Side-chain variants of a nanobody designed against BTBD19

A loop histidine of the target, human BTB/POZ domain-containing protein 19 (BTBD19), lay against three aromatic side chains of the starting nanobody. All structures and binding outcomes described here were computed, not measured.

Target sequence: MEPLGLVVHGKAEPFSAALRSLVNNPRYSDVCFVVGQERQEVFAHRCLLACRCNFFQRLLGTEPGPGVPSPVVLSTVPTEAFLAVLEFLYTNSVKLYRHSVLEVLTAAVEYGLEELRELCLQFVVKVLDVDLVCEALQVAVTFGLGQLQERCVAFIEAHSQEALRTRGFLELSAAALLPLLRSDKLCVDEAELVRAARSWARVGAAVLERPVAEVAAPVVKELRLALLAPAELSALEEQNRQEPLIPVEQIVEAWKCHALRRGDEARGAPCRRRRGTLPREHHRFLDLSFK

Starting nanobody: EVQLVESGGGLVQAGGSLRLFCAASGFTVSDDYMAWLRQAPGKRREWVAFIYVGLSTDYVDSVKDRFTISRDNAKNTVSLQMNSLKPEDTAIYFCAKRGYLWPSGFQTYDHWGQGTQVTVSS

Predicted starting complex, target first:
């Protein structure tokens, strides 16, 4: 015979609303965080954090000692993202917005909140656009989020010219830029891609306080210089003399491809067209008939 | 050297309209992500509206369809048109510039104006 007993449920919204009222509320709070670069004070409740999150269980430990507890400093997370995490921990729900979802996702990954991470990923994919995609790609590469990375790369391949002109593109790490530069599916001409790479390297040089050529070194071999017309390659040499970007050896290999009327894959000088490669007369000589 | 100066606040009756302005110097508003935030009495500064470089916009639900963020690249200004104002819109409104994402990995606001007071009476 089966045991008799019934699980009954109260209404979810009044329960959730009561807990939401405790988010960042000093009433009954027993921990204070100092959050973000602006050092915003955020009040919280240890029991809710620790029972819902192993990261906070370990960070906060047991009961606070006697007296006034010292604030817990979380300097790298933005206040808005941290408050979103708290709301999720307190109520099992949170409203996500395009301008902050990547920060909430980052916090979810760092705090080991797998369900919030998956909800953020679903939201990012749903709202992905030209203005968001490069920042989403960077987050995906930083945390090894393979499915998000594939979706971002595919989106950029389909909207290449627009995406390459975004601030998010200029902010990509070299590791995030490499999958794009390796893609045959980019809908952008190589002359424009070289200009985009120079703009990218200039921003990185300013931010990292390093020479442009040093910033560009990890990625420049992915530029397919043999696809440039001789006049374009000559103009690139002049630009390179004024602001070095590409090693002279790589430019020489491109001239060698012109002189021999064929690609030289053994030398690592890629001659394979991209989807957006505009035709040039010399392309008929780049023996790309590999079968 | 980056400065943001808000203006256009004031007292208005419920249902009224105001237009806020943010004059920027030391950078070009069309090259950056810009936002309006607000701080009601006794509350934290909260996001209201966001404008991307590519001109797409986002709004918090409570102001959607009532507020419009826009920018004037020629004047290097960002504005917030506020229609159908409610008493709960009473706050100090701040213009903010998004901080540089790399290398921190987080989007933060790195420059703020001093704010402009908006008071909506019932």
């Amino acid at each position: 015979m089966e045991p008799l007993g019934l699980v009954v449920h109260g209404k979810a919204e009044p329960f959730s609303a009561a807990l939401r009222s405790l988010v960042n509320n000093p009433r009954y709070s027993d921990v204070c965080f100092v959050v973000g670069q602006e050092r915003q004070e955020v009040f919280a409740h240890r029991c809710l954090l620790a029972c819902r999150c192993n990261f906070f269980q370990r960070l906060l430990g047991t009961e606070p000692g006697p007296g006034v507890p010292s604030p817990v400093v979380l300097s790298t997370v933005p206040t808005e993202a941290f408050l979103a995490v708290l709301e999720f921990l307190y109520t099992n729900s949170v409203k996500l917005y395009r301008h902050s979802v990547l920060e909430v996702l980052t916090a979810a990954v760092e705090y080991g909140l797998e369900e919030l991470r998956e909800l953020c990923l679903q939201f990012v994919v749903k709202v992905l656009d030209v203005d968001l995609v490069c920042e989403a790609l960077q987050v995906a590469v930083t945390f090894g989020l393979g499915q998000l990375q594939e979706r971002c790369v595919a989106f950029i391949e389909a909207h290449s010219q627009e995406a390459l002109r975004t601030r998010g593109f200029l902010e990509l790490s070299a590791a995030a830029l490499l999958p794009l530069l390796r893609s045959d599916k980019l809908c952008v001409d190589e002359a424009e891609l070289v200009r985009a790479a120079r703009s990218w390297a200039r921003v990185g040089a300013a931010v990292l306080e390093r020479p442009v050529a040093e910033v560009a070194a990890p990625v420049v071999k992915e530029l397919r210089l043999a696809l440039l017309a001789p006049a374009e390659l000559s103009a690139l040499e002049e630009q390179n003399r004024q602001e070095p970007l590409i090693p002279v050896e790589q430019i020489v290999e491109a001239w060698k491809c012109h002189a021999l009327r064929r690609g030289d894959e053994a030398r690592g000088a890629p001659c394979r067209r991209r989807r957006g490669t505009l035709p040039r007369e010399h392309h008929r000589f780049l023996d790309l008939s590999f079968k | 050297e980056v400065q943001l100066v808000e203006s256009g606040g004031g007292l208005v009756q419920a249902g009224g309209s105001l237009r806020l302005f943010c004059a920027a110097s030391g950078f070009t508003v069309s090259d950056d992500y810009m936002a309006w935030l607000r701080q009601a009495p006794g509350k934290r500064r909260e996001w209201v509206a966001f404008i991307y470089v590519g001109l797409s916009t986002d709004y918090v639900d409570s102001v959607k369809d009532r507020f419009t963020i826009s920018r004037d690249n020629a004047k290097n200004t960002v504005s917030l048109q506020m229609n159908s104002l409610k008493p709960e819109d009473t706050a100090i409104y701040f213009c903010a510039k998004r901080g540089y994402l790399w290398p921190s990995g987080f989007q933060t606001y790195d420059h703020w104006g001093q704010g402009t007071q908006v008071t909506v009476s019932s």

Numbering ran sequentially along each chain, without an antibody scheme. The histidine, target His99, met binder Trp47 of the framework and Phe50 and Tyr52 of CDR2. CDR1 reached target Glu135 and Arg167, while CDR3 extended from the target's Thr76–Pro78 loop to Glu103, Glu135 and Glu171 on its helices. Each mutant was built on, and compared with, the best design so far, termed the incumbent.

The CDR3 pair p.Tyr100Leu and p.Gln107Leu was judged a loser for predicted binding. Binder Tyr100 had rested against target Glu171 and Val203, whereas leucine only grazed that region. Leu107 kept the backbone hydrogen bond to target Glu103 and added packing against Pro78, His99 and Ser100. The lost aromatic contact may have outweighed these additions, although neither edit was tested alone.

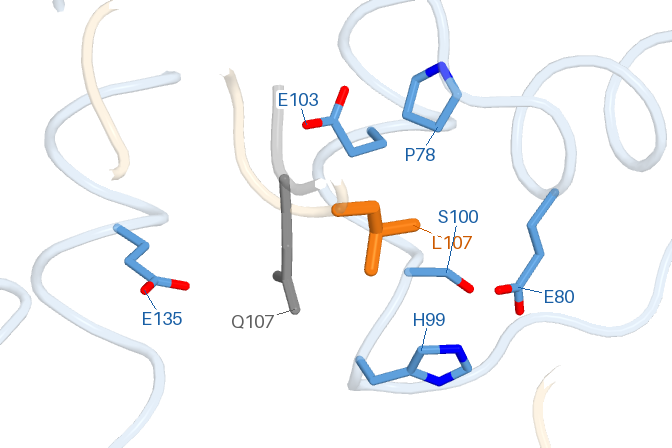
The edit p.Gln107Leu, with the old side chain in gray, the new in orange, and target residues including Pro78, His99 and Glu103 in blue. Here and below, any dashes link polar atoms that lie close in one sampled model; only those that persist from model to model count as bonds in the text.

With p.Phe106Tyr and p.Gln107Lys in CDR3, the modelled hold on the target was essentially unchanged. Tyr106 stayed on the target's Thr76–Pro78 loop and hydrogen-bonded to the Val77 backbone, while Lys107 formed salt bridges with target Glu103 and Glu135. Binder Tyr33, however, lost its contacts with target Glu135 and Arg167, perhaps cancelling the benefit. The starting design remained the incumbent.

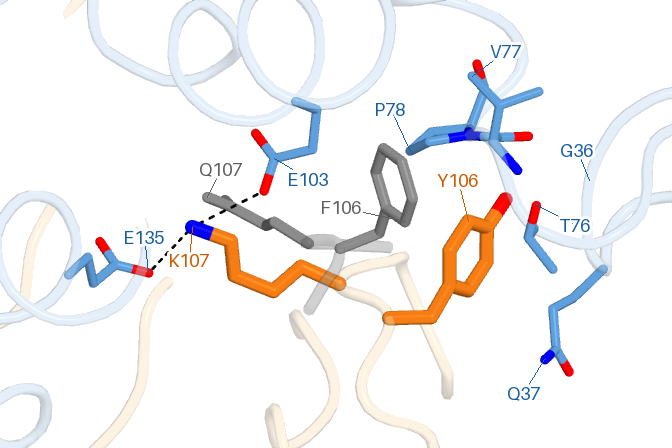
The edits p.Phe106Tyr and p.Gln107Lys beside target Val77, Pro78, Glu103 and Glu135.

For p.Phe106Tyr with p.Gln107Arg, the computed verdict was a gain. Unlike the original glutamine, Arg107 formed salt bridges with target Glu103 and Glu135, and Tyr106 made a hydrogen bond to target Glu110 that the phenylalanine ring could not. Only arginine in place of lysine distinguished this mutant from the previous one, suggesting that its broad guanidinium group suited the acidic pair better. Both edits were carried forward.

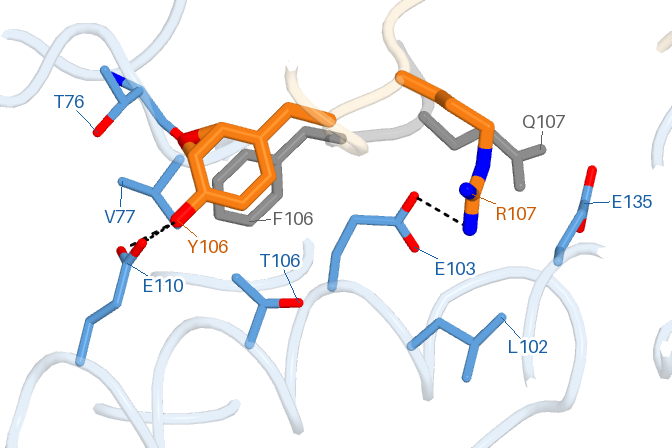
The edits p.Phe106Tyr and p.Gln107Arg beside target Glu103, Thr106, Glu110 and Glu135.

The p.Thr57Glu mutant was expected to bind far more weakly than the incumbent. Thr57, in CDR2, had only brushed target Arg98, yet with glutamate the nanobody could not be placed reliably on the target. That slight original contact did not explain so large an effect.

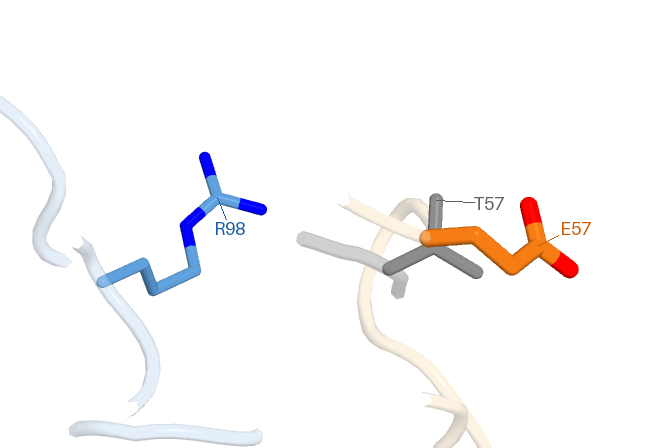
The edit p.Thr57Glu with target Arg98.

Together, p.Val53Ala and p.Ser56Arg in CDR2 weakened predicted binding. Alanine gave up the contact of Val53 with target Arg167. Arg56 gained a salt bridge to target Asp129 but lost the serine's hydrogen bonds to target Arg98 and Asp131, and binder Tyr33 came away from target Glu135 and Arg167. The new charge pair apparently did not repay these losses.

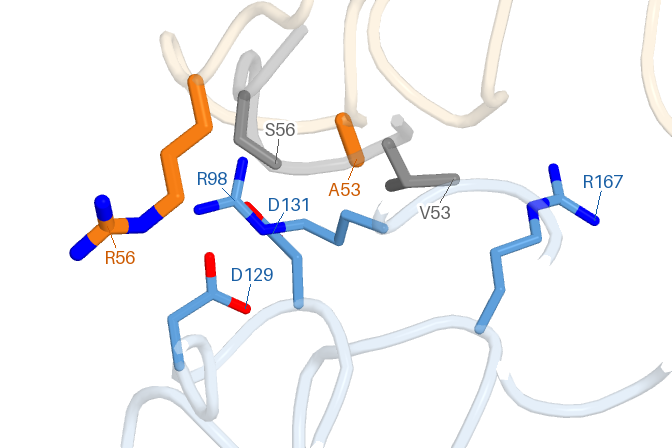
The edits p.Val53Ala and p.Ser56Arg among target Arg98, Asp129, Asp131 and Arg167.

The edit p.Arg98Ser amounted to a predicted setback. The binder's own Arg98, in CDR3, had hydrogen-bonded to the backbone of target His99. Serine found no stable partner and the nanobody adopted a different pose, suggesting that the long, basic side chain had helped to orient it.

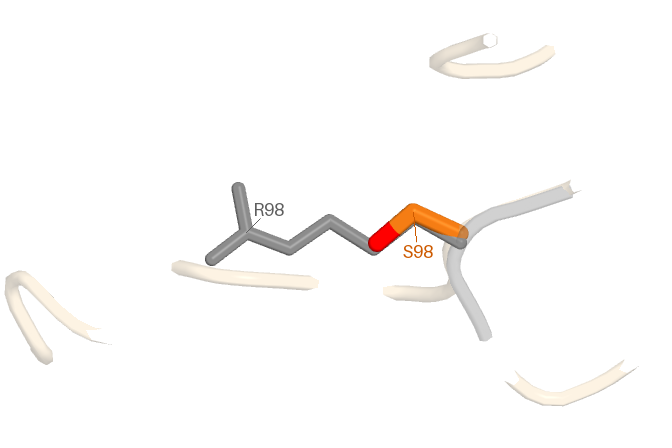
The edit p.Arg98Ser, with the old binder laid onto the new pose and no target residue near enough to draw.

The CDR2 pair p.Val53Ser and p.Leu55Gly was judged a winner for predicted binding. Ser53 replaced valine's packing against target Arg167 with a hydrogen bond to that residue's backbone. The backbones of binder Arg98 and Gly99 also bonded to Arg167, while that of binder Asp31 let go. Position 55 merely skimmed target Asp131 before and after, although glycine could have helped through loop flexibility. Both edits entered the incumbent.

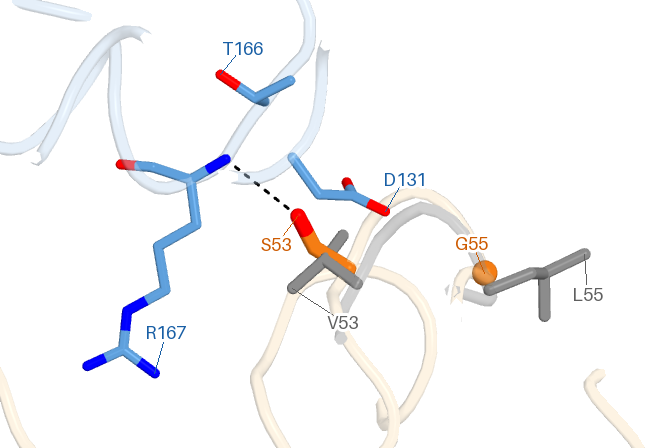
The edits p.Val53Ser and p.Leu55Gly near target Asp131, Thr166 and Arg167.

With p.Tyr33Gln in CDR1 and p.Leu101Glu in CDR3, the modelled hold loosened slightly. Gln33 preserved the hydrogen bond to target Glu135 and the contact with Arg167, but lacked the tyrosine's packing against Glu135 and its bond to the Gly168 backbone. Binder Glu101 kept a backbone bond to target Glu171 while losing leucine's contact with Gln138. Partial mimicry of tyrosine by glutamine may have limited the cost.

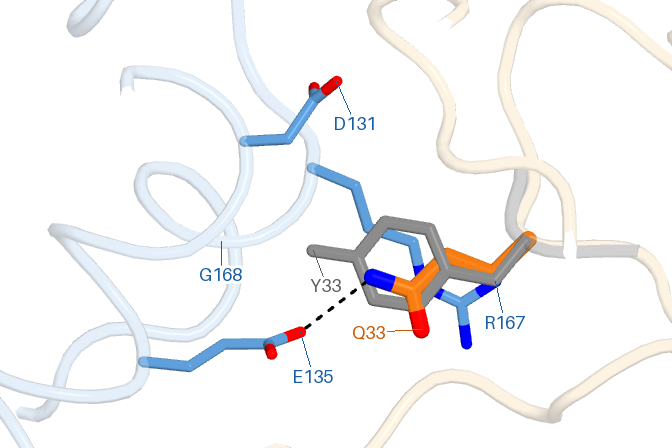
The edit p.Tyr33Gln beside target Glu135, Arg167 and Gly168.

For p.Ser56Lys with p.Leu101His, the computed verdict was a loss. Lys56 paired with target Asp129, as arginine had, but forfeited the serine's hydrogen bonds and brought positive charge close to target Arg98. His101 still lay against target Gln138, without the backbone bond to Glu171. Both long, basic replacements thus pointed to a preference for serine at 56, though neither was isolated.

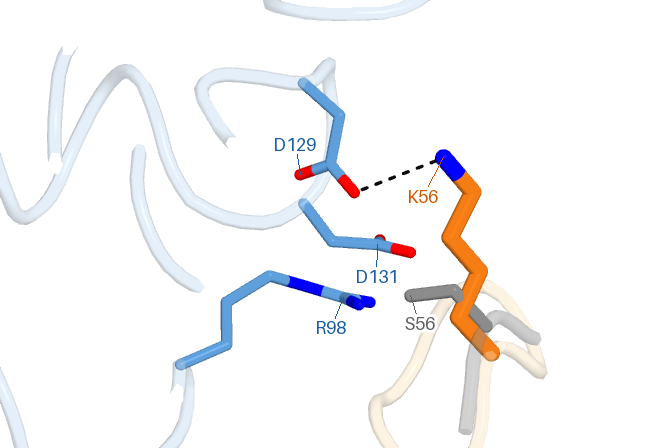
The edit p.Ser56Lys among target Arg98, Asp129 and Asp131.

The mutant carrying p.Thr57Gln and p.Leu101Thr was expected to bind about as well as the incumbent. Gln57 gained a backbone hydrogen bond to target Arg98, and Thr101 traded packing against target Gln138 for a further bond to Glu171. Binder Tyr33 and Arg107 lost hydrogen bonds, plausibly evening the balance, and neither edit was kept. The tolerance of glutamine hinted that charge had been the difficulty with glutamate at 57.

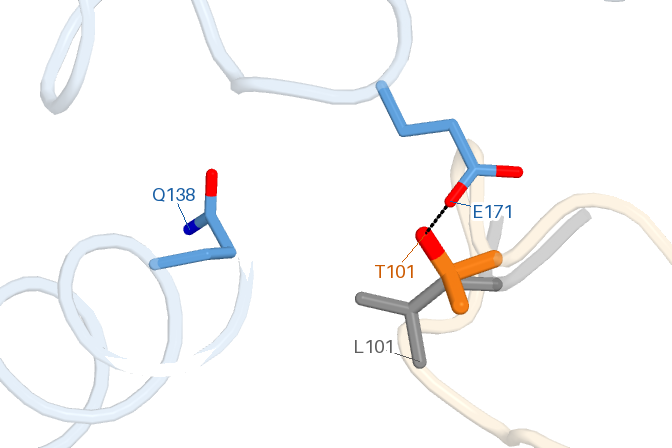
The edit p.Leu101Thr with target Gln138 and Glu171.

Together, p.Leu101Asp and p.Thr108Val in CDR3 strengthened predicted binding. Asp101 gave up leucine's contacts with target Gln138 and Glu171 and only grazed Gln37. Val108, like threonine, made glancing contact with Gln37, and now also with target Thr76 and Pro78. Elsewhere, binder Ser104 gained packing against target Thr76, and binder Tyr106 against target Glu103 and Thr106, although binder Asp32 lost its salt bridge to target Arg167. The edited residues' own contacts did not explain the gain, which may have reflected a resettling of CDR3. Both edits were retained.

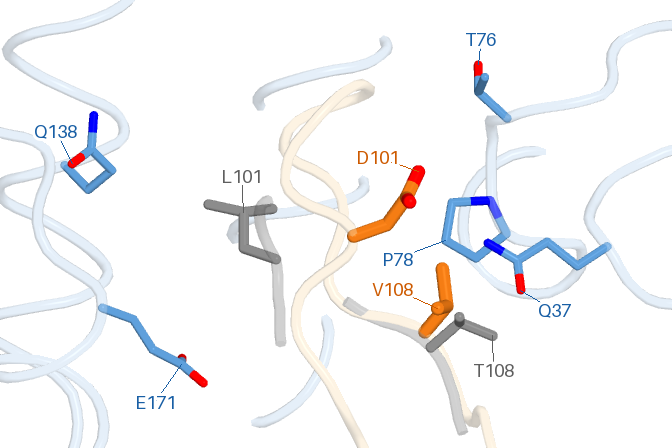
The edits p.Leu101Asp and p.Thr108Val with target Gln37, Thr76, Pro78, Gln138 and Glu171.

The CDR2 edits p.Tyr52Arg and p.Ser53Asp amounted to a large predicted setback. Tyr52 had packed against target Arg98, His99 and Asp131, hydrogen-bonding to Arg98 and the His99 backbone. Arginine reached target Glu135 but abandoned His99 and sat near the like charge of target Arg98. Asp53 kept the bond to the target Arg167 backbone while approaching acidic Asp131. Repulsion at both positions and removal of the ring were plausible causes.

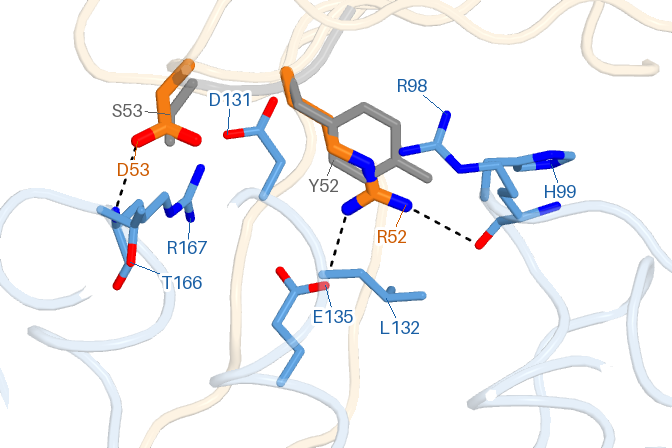
The edits p.Tyr52Arg and p.Ser53Asp among target Arg98, His99, Asp131, Glu135 and Arg167.

The edit p.Tyr106Met weakened predicted binding. Methionine still contacted target Pro78, Glu103 and Thr106, but lost Thr76, Val77 and the hydrogen bond to Glu110. Because this edit stood alone, it suggested that a flexible hydrophobic chain could not replace the broad, hydroxyl-bearing ring.

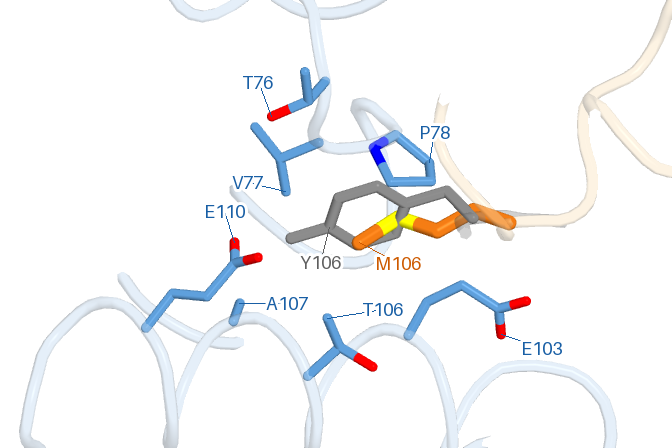
The edit p.Tyr106Met beside target Thr76, Val77, Pro78, Glu103, Thr106 and Glu110.

With p.Tyr52Arg and p.Arg107His, the modelled hold loosened greatly. No dependable arrangement of the complex emerged, so new contacts could not be assigned. The mutant lacked both the ring that had met target His99 and the arginine that had bridged target Glu103 and Glu135, for which a shorter, mostly neutral histidine was presumably a poor substitute.

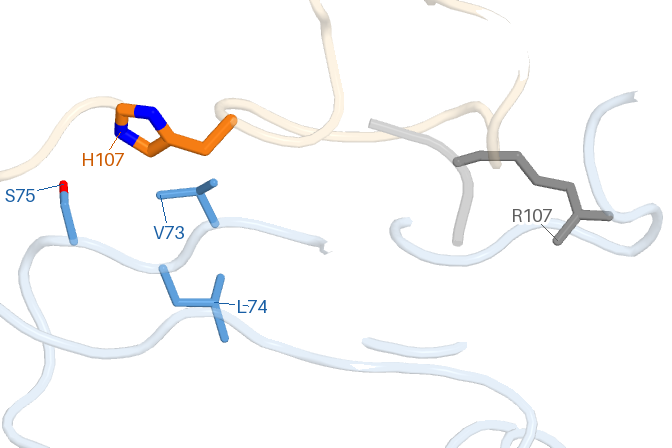
The edit p.Arg107His, with the old binder laid onto the new pose, near target Val73, Leu74 and Ser75.

The best design overall carried p.Val53Ser, p.Leu55Gly, p.Leu101Asp, p.Phe106Tyr, p.Gln107Arg and p.Thr108Val. Its interface was modelled with confidence, and its predicted binding ranked far above that of the start.

Final nanobody: EVQLVESGGGLVQAGGSLRLFCAASGFTVSDDYMAWLRQAPGKRREWVAFIYSGGSTDYVDSVKDRFTISRDNAKNTVSLQMNSLKPEDTAIYFCAKRGYDWPSGYRVYDHWGQGTQVTVSS

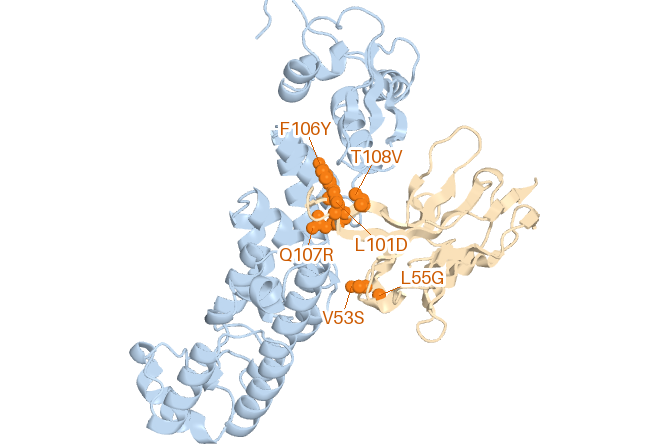
The whole final complex, with the target in pale blue, the binder in pale orange, and side chains differing from the start as orange spheres.

The predictions favored a binder with aromatic Trp47, Phe50 and Tyr52 around target His99, and small polar residues at 53 and 56 bonding to target Arg167, Arg98 and Asp131. In CDR3 they favored arginines at 98 and 107 facing the acidic patch of target Glu103 and Glu135, and tyrosine at 106 spanning the target's Thr76–Pro78 loop and Glu110. Support for Tyr33, Ser53, Gly55, Ser56, Tyr100, Asp101 and Val108 came only from paired edits. The predictions disfavored glutamate at 57, serine at 98 and methionine at 106, as well as combinations placing positive charge at 52 or 56 near target Arg98, or negative charge at 53 near target Asp131.